The surface this nanobody covers on TrmO, a tRNA methyltransferase, is made mostly of loops, with a few strand residues and a touch of helix. It mixes acidic and basic side chains with nonpolar methionine, proline and leucine. Every structure and binding outcome described here is computed, not measured.

Target: MKLYQIGTAYRSKEEMMRIEIYPRYAKGLDGIERLKKIYVLYWMHRLNEEDRKTLRAHPRGNKASPLTGVFALRSPMRPNPIGLTCVELVKRENNNLFVKGLDALDGSPVIDIKSG

Starting nanobody: QVQLQESGGGLVQPGGSLRLSCAASGFTIRLFRMSWVRQAPGEGREWVSSIFAFSTETYYADSVKGRFTIARDNVKNTLYLLMDSLKSDDTAVYYCARRYFDDPEYSWGQGTQVTVSS

Backbone model:
Amino acid sequence: MKLYQIGTAYRSKEEMMRIEIYPRYAKGLDGIERLKKIYVLYWMHRLNEEDRKTLRAHPRGNKASPLTGVFALRSPMRPNPIGLTCVELVKRENNNLFVKGLDALDGSPVIDIKSG
Amino acid sequence: QVQLQESGGGLVQPGGSLRLSCAASGFTIRLFRMSWVRQAPGEGREWVSSIFAFSTETYYADSVKGRFTIARDNVKNTLYLLMDSLKSDDTAVYYCARRYFDDPEYSWGQGTQVTVSS
């Protein structure tokens, strides 16, 4: 099984990110401007190996809540730390998508994009 | 139970410094985006600074850049705001905030008053 990084997400402001899609994938963006929202799948590249061994977490980080399996949660701690975020598509400029609501770190690898 | 407790506010002269603390309990601060937000009398809330989950990546409002520093101590489970070169416009109640992944809503602390007066 092989994943391809299709781009990189860069943060210029606390609430705004620019997703740069690599030229070889640029045709995949045709028609995307019609969408108000998109799902971004990205790699949470700053999690460590201990984070990736975690299979149970407290819902919404609340330690008073019972431990729950990570596949029943949206915890970033999981075997494959794939972020999945529904974001507002503000505009497209060439291979760049400007989005609000992406909770990724600056420089995060982008794996995929799907309609919202 | 998730709790955020701010402290370190007070009266200070213009040009002075303060360090605000936000002690977090009931969750692990490393795992969340943490923010400072302030509210002056009669005004809406103004975002001041954020530090992102799993990192030291930080962002600041233009009004505080170069004067304020956000920091997180994962061992003490505590968020800090180091404020230098304080101005009268910095007078506000300062809140610590935790942001959930994929959720625009914050969990808030009780706030700590900062008053900058000559």
């Amino acid at each position: 099984m092989k994943l391809y990084q299709i781009g990189t997400a860069y943060r210029s402001k606390e609430e705004m990110m620019r997703i740069e899609i690599y030229p070889r994938y640029a045709k995949g963006l045709d028609g995307i401007e019609r969408l108000k929202k998109i799902y971004v799948l990205y790699w949470m590249h700053r999690l460590n190996e201990e984070d990736r061994k975690t299979l149970r977490a407290h819902p919404r980080g609340n330690k008073a809540s019972p431990l729950t399996g990570v596949f029943a949660l949206r915890s970033p701690m999981r075997p494959n730390p794939i972020g999945l975020t529904c974001v507002e598509l503000v505009k497209r400029e060439n291979n760049n998508l400007f989005v609000k609501g992406l909770d990724a770190l600056d420089g995060s690898p982008v794996i995929d994009i799907k309609s919202g | 139970q998730v709790q955020l407790q701010e402290s370190g506010g007070g009266l200070v002269q213009p040009g002075g410094s303060l360090r605000l603390s936000c002690a977090a309990s009931g969750f692990t601060i490393r795992l969340f985006r943490m923010s400072w937000v302030r509210q002056a009398p009669g005004e809406g809330r103004e975002w001041v600074s954020s530090i992102f989950a799993f990192s030291t990546e930080t962002y600041y409002a233009d009004s505080v850049k170069g004067r304020f520093t956000i920091a997180r101590d994962n061992v003490k489970n505590t968020l800090y705001l180091l404020m230098d070169s304080l101005k009268s416009d910095d007078t506000a109640v300062y809140y610590c905030a935790r942001r959930y992944f994929d959720d625009p809503e914050y969990s808030w602390g009780q706030g700590t008053q900062v008053t900058v007066s000559s």

Numbering runs sequentially along each chain and follows no antibody scheme. Each mutant is built on the template, the best design so far, and compared with it.

What happens with L31E/Y100G/F101P, given that L31 in the binder's CDR1 rests on target M77, while Y100 and F101 in CDR3 lie against target R60 and D103? The mutant ranks worse and cannot be placed reliably on the target. Losing two aromatic rings, altering the loop's flexibility and putting a charge beside methionine could each contribute.

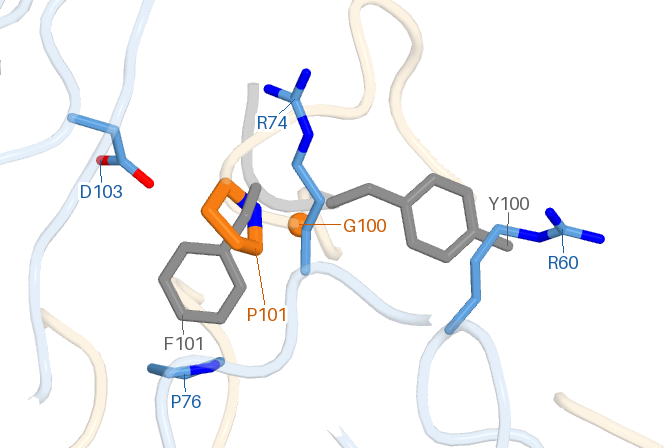
F101P and Y100G, with old side chains gray and new ones orange, beside target R60, R74, P76 and D103 in blue. Throughout, dashed lines are the polar contacts of just the one model drawn; a bond that most other predictions lack is treated as absent in the text.

How about S35T/Y100D/F101V, which replaces the same two rings and a CDR1 serine that grazes target E14? Predicted affinity falls, so the starting design remains the template. No dependable pose emerges, but aspartate and valine may be too small to cover what the rings cover.

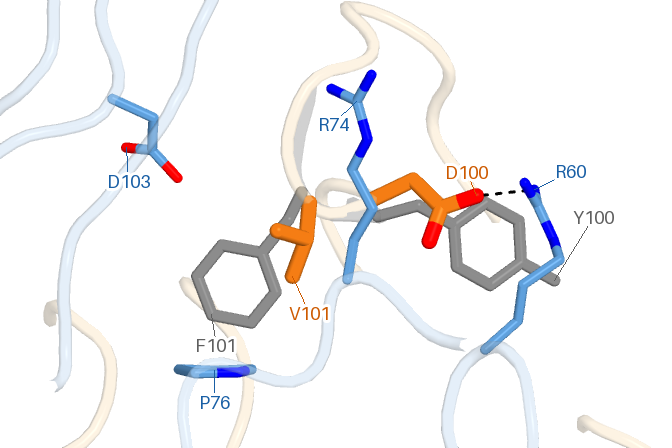
F101V and Y100D near target R60, R74, P76 and D103.

What does F27V/F101Y do, shrinking a CDR1 residue that brushes target G61 and K63 and adding a hydroxyl to the ring on target D103? The modelled interface improves, and this mutant becomes the template. V27 remains marginal, but Y101 hydrogen-bonds to target Y42, T85 and the backbone of L84, while nestling against M44, P76 and D103. Binder D102 gains a backbone hydrogen bond with target D103, and binder Y106 a hydrogen bond to target E14. Tyrosine plausibly suits a site offering both nonpolar surface and polar partners, though the two edits are not separated.

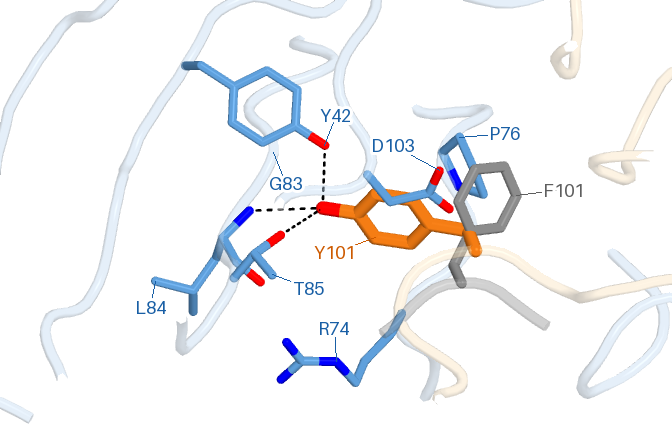
F101Y among target Y42, P76, L84, T85 and D103.

Binder R33 forms salt bridges with target E14 and D103, and S55 touches target L105, so what follows from R33G/S55R/Y101F, which also removes that hydroxyl? The mutant ranks far worse, with no trustworthy pose. Glycine cannot keep the salt bridges, nor phenylalanine the hydroxyl's bonds, and either loss may matter, as may the bulk of R55.

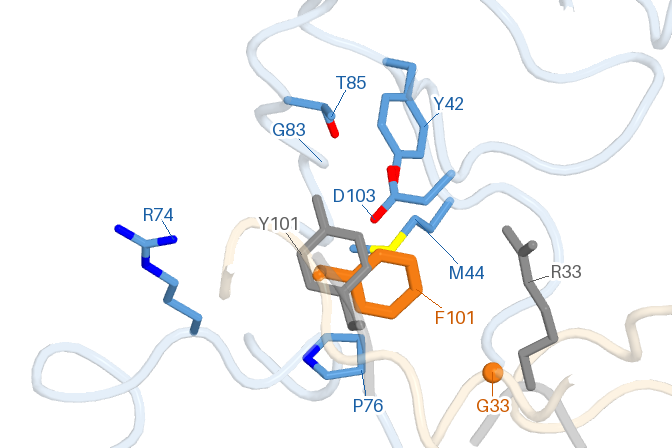
Y101F and R33G with target Y42, M44, P76, T85 and D103.

How does L31N/F52Y/Y100W fare, where L31 meets target M77, F52 in CDR2 lies across target R11, E14 and L105, and Y100 meets target R60? Predicted affinity falls. N31 still touches M77, Y52 hydrogen-bonds to R11, and W100 spreads over target R60, G61, S75 and P76. However, E14 loses its contact with position 52, its salt bridge with binder R33 and its hydrogen bond with binder S50, which may outweigh the gains.

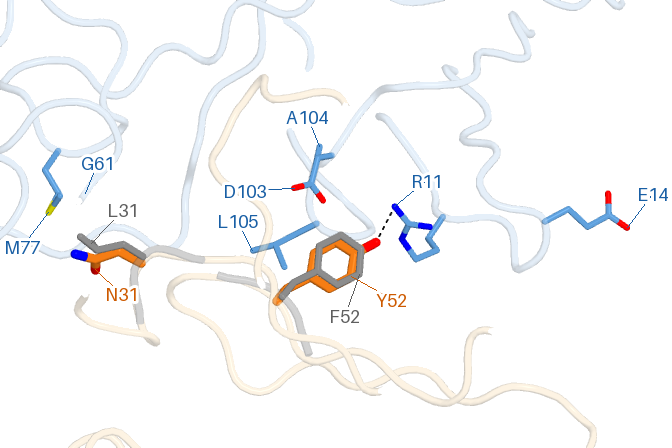
F52Y and L31N beside target R11, E14, M77 and L105.

What of V27F/Y101F/D103S, which restores the phenylalanines near target K63 and P76 and replaces a binder aspartate paired with target R60? The modelled interface deteriorates. F27 makes only glancing contact, F101 keeps just P76, and S103 finds no steady partner. The lost hydrogen bonds and salt bridge are likely costs, even though binder R98 picks up a bond to the R60 backbone.

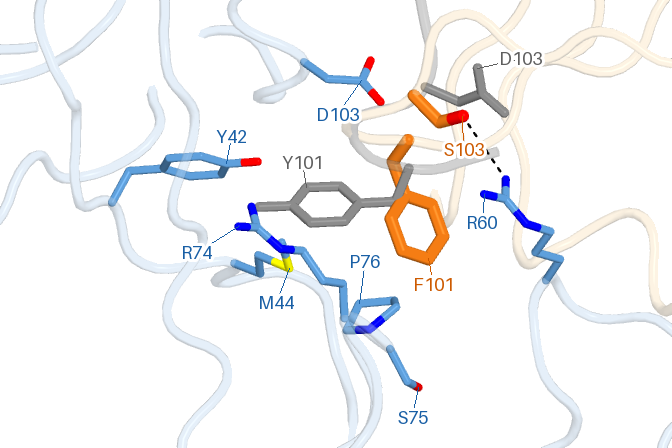
Binder edits Y101F and D103S with target Y42, M44, R60, P76 and D103.

Binder T28 hydrogen-bonds to target K63, E57 contacts target L105 and D106, and D102 forms a salt bridge with target R74, so where does T28D/E57D/D102L lead? Predicted affinity rises, and all three edits join the template. D28 only skims the target, the shorter D57 pairs with target R46, and binder L102 lies against target R74 and T85, keeping the backbone bond to target D103. Binder Y59 extends onto target S12 and K13, while Y101 loses its bond to T85. Arginine has a nonpolar stem that leucine may exploit, but the new salt bridge could matter as much.

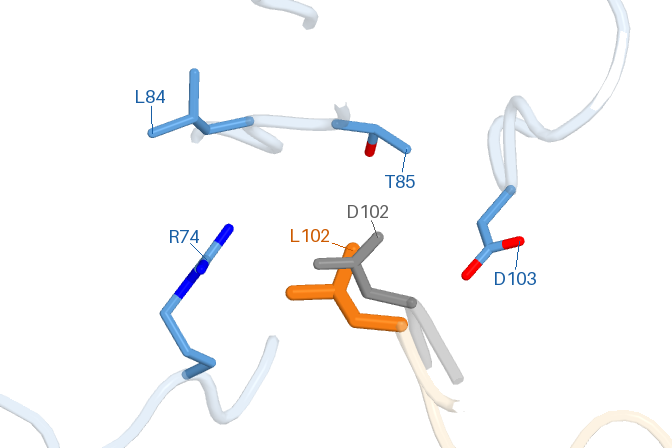
Binder edit D102L beside target R74, L84, T85 and D103.

What comes of D28L/D103Y, replacing one binder aspartate lightly touching target G61 and K63 and another paired with target R60? It ranks far worse, and its placement is uncertain. Tyrosine cannot form the salt bridge, and removing two negative charges probably suits this basic loop poorly.

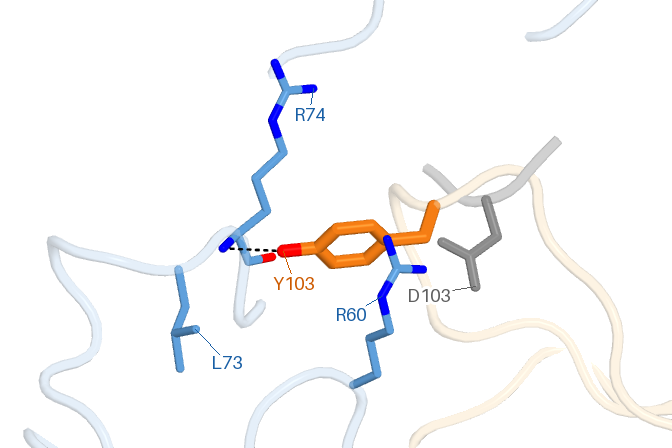
Binder edit D103Y near target R60, L73 and R74.

And L31Y/Y101F, which enlarges the residue on target M77 and removes the hydroxyl bonded to target Y42 and L84? Predicted affinity falls sharply. Y31 still meets M77, and F101 sits against target Y42, M44 and P76 without those hydrogen bonds. Binder R30, F32 and F54 lose their respective contacts with target D51, G61 and M77, suggesting that the larger residue at 31 may also displace its neighbours.

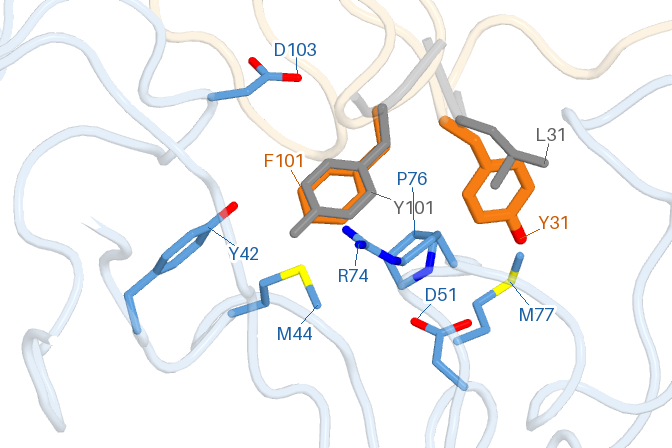
Y101F and L31Y with target Y42, M44, D51, P76 and M77.

With L31 on target M77, F54 on target L47, P76 and M77, and Y100 on target R60, how does L31F/F54W/Y100D turn out? The mutant ranks far worse and yields no reliable arrangement. Two larger side chains might crowd M77, and any attraction of aspartate to R60 seems insufficient to compensate.

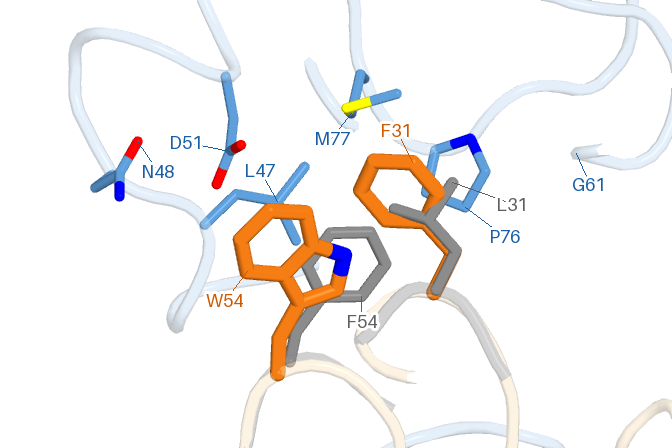
F54W and L31F, laid onto the template's pose, near target L47, D51, P76 and M77.

What should we expect of Y101R/L102V, changing the tyrosine bonded to target Y42 and the leucine against target R74 and T85? Predicted affinity falls steeply, with no clear pose to inspect. Arginine may be unwelcome so near R74, and valine has less reach than leucine.

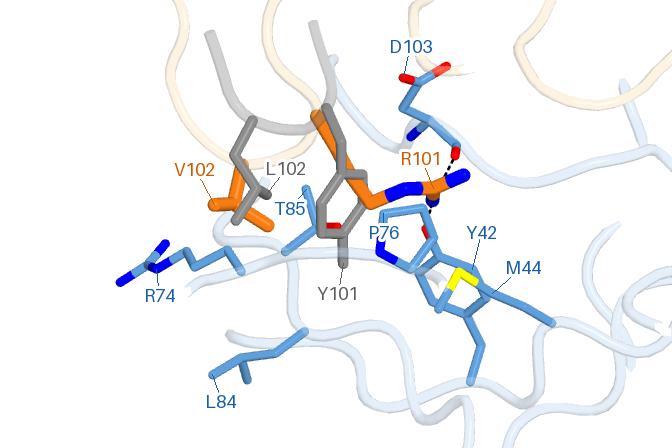
Binder edits Y101R and L102V among target Y42, M44, R74 and T85.

How does the binder respond to S35N/Y101S/D103Q, altering its slight contact with target E14, its ring on target M44 and P76, and its salt bridge to target R60? It ranks far worse. The new contacts cannot be assigned, but serine presumably leaves the ring's space empty, and glutamine offers R60 no charge.

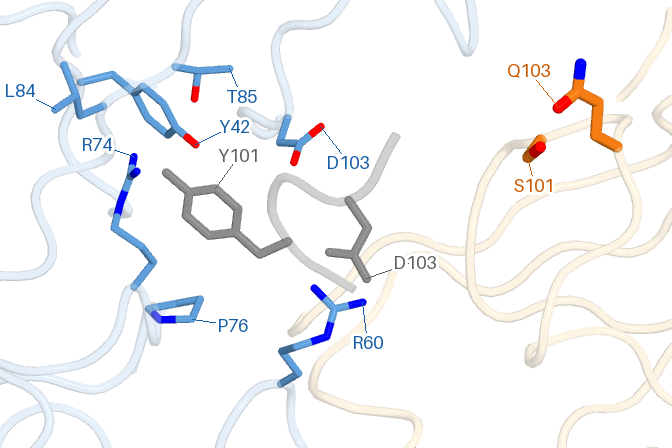
Binder edits Y101S and D103Q, laid onto the template's pose, with target Y42, R60, P76 and T85.

What about L31G/F52Y, removing the side chain on target M77 and adding a hydroxyl to the ring over target R11, E14 and L105? There is a large fall in predicted affinity, and the pose is unresolved. Glycine may loosen CDR1, and F52Y earlier accompanies lost E14 contacts, but neither edit is tested alone.

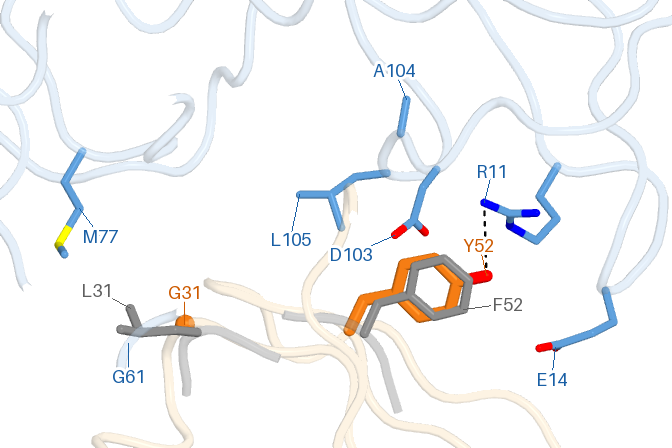
F52Y and L31G beside target R11, E14, M77 and L105.

Binder R30 pairs with target D51, Y100 leans on target R60 and Y101 bonds to target Y42 and L84, so what does R30H/Y100W/Y101Q bring? The modelled interface deteriorates greatly. H30 has no lasting contact, W100 stays on R60, and Q101 touches only target D103. A new salt bridge from binder D28 to target K63 apparently cannot offset the losses.

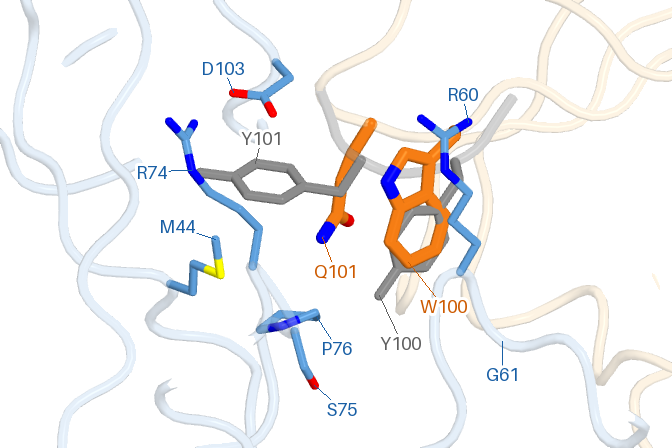
Y101Q and Y100W with target M44, R60, P76 and D103.

Where does D28K/R33K/Y100N land, when D28 lies near target K63, R33 now bridges to target E14, E15 and D103, and Y100 covers target R60? It ranks far worse, without a convincing pose. Lysine at 33 keeps the charge but may not span several acids as arginine does, while K28 could repel K63 and N100 offers less surface.

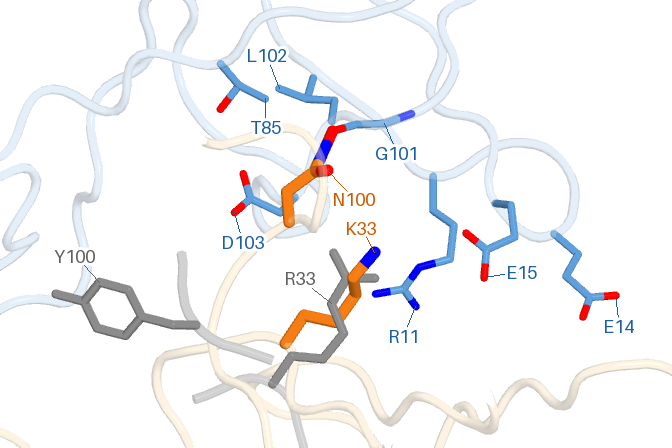
R33K and Y100N near target R11, E14, E15 and D103.

What is the effect of S50R/D57K in CDR2, where S50 hydrogen-bonds to target E14 and D57 pairs with target R46? Predicted affinity falls a long way. K57 switches to target D106, but R50 finds no stable partner, and E14 loses its contacts with binder R33 and W47. Arginine may be too large for the serine's place despite its complementary charge, and giving up R46 may add to the cost.

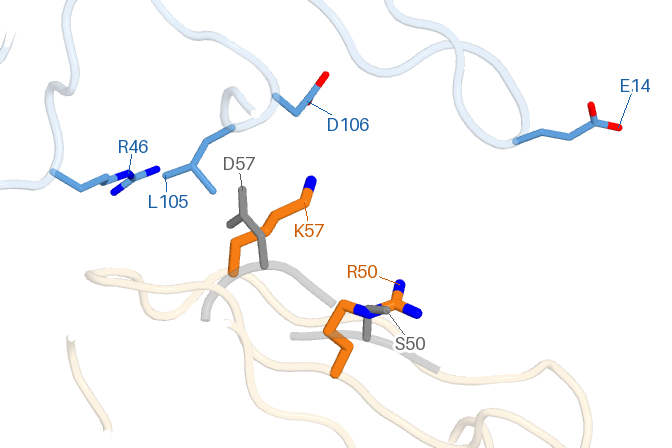
D57K and S50R with target E14, R46, L105 and D106.

How does R30N/S35Y/Y101N compare, replacing the arginine paired with target D51, the serine grazing target E14 and the tyrosine bonded to target Y42? This mutant ranks far worse. No firm pose explains why, though a lost salt bridge, crowding near E14 and a missing ring are all plausible.

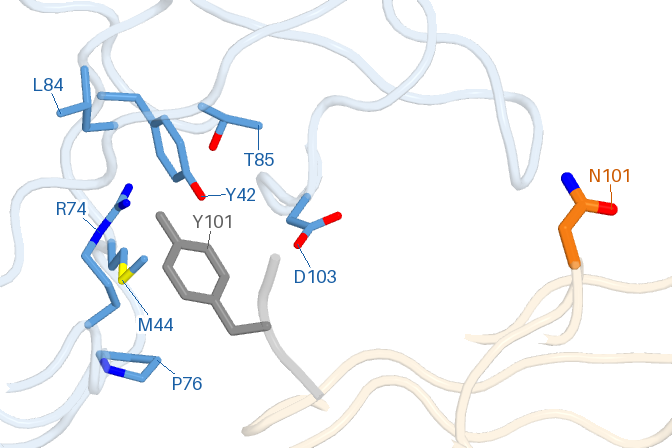
Y101N, laid onto the template's pose, among target Y42, M44, P76, L84 and D103.

The best design overall is therefore the template carrying F27V/T28D/E57D/F101Y/D102L. It ranks far better than the start, and its predicted interface is moderately confident.

Final nanobody: QVQLQESGGGLVQPGGSLRLSCAASGVDIRLFRMSWVRQAPGEGREWVSSIFAFSTDTYYADSVKGRFTIARDNVKNTLYLLMDSLKSDDTAVYYCARRYYLDPEYSWGQGTQVTVSS

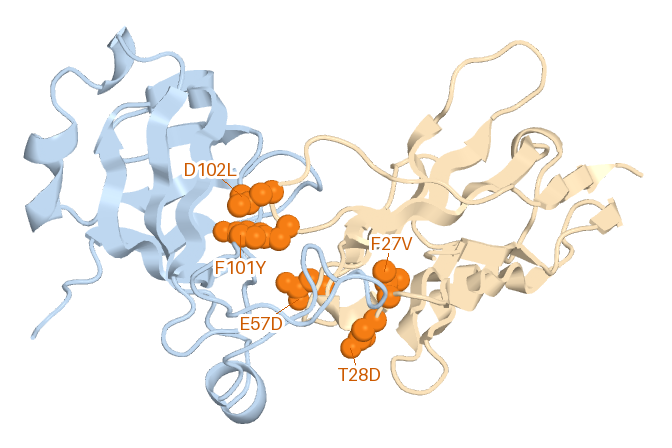
The final complex, with the target pale blue, the binder pale orange and the side chains that differ from the start as orange spheres.

The predictions favor a CDR3 with tyrosine at 101, its ring against target M44, P76 and D103 and its hydroxyl reaching target Y42 and the L84 backbone. Around it, they favor an aromatic residue at binder 100 and an aspartate at binder 103, both facing target R60, and they accommodate leucine at binder 102 against target R74 and T85. Because edits always come in groups, these preferences for single positions are inferences.

Elsewhere, the favored binder keeps arginines at 30 and 33 for target D51 and the acidic cluster of E14, E15 and D103, and has aspartate at 57 for target R46. Its nonpolar L31 and F54 cover target M77, while its W47, small S50, F52 and Y59 surround target E14. The predictions argue against stripping the hydroxyl or ring from 101, removing the charges that pair with target R60 and D51, and adding bulk around target E14 or M77, even when a mutant gains contacts elsewhere.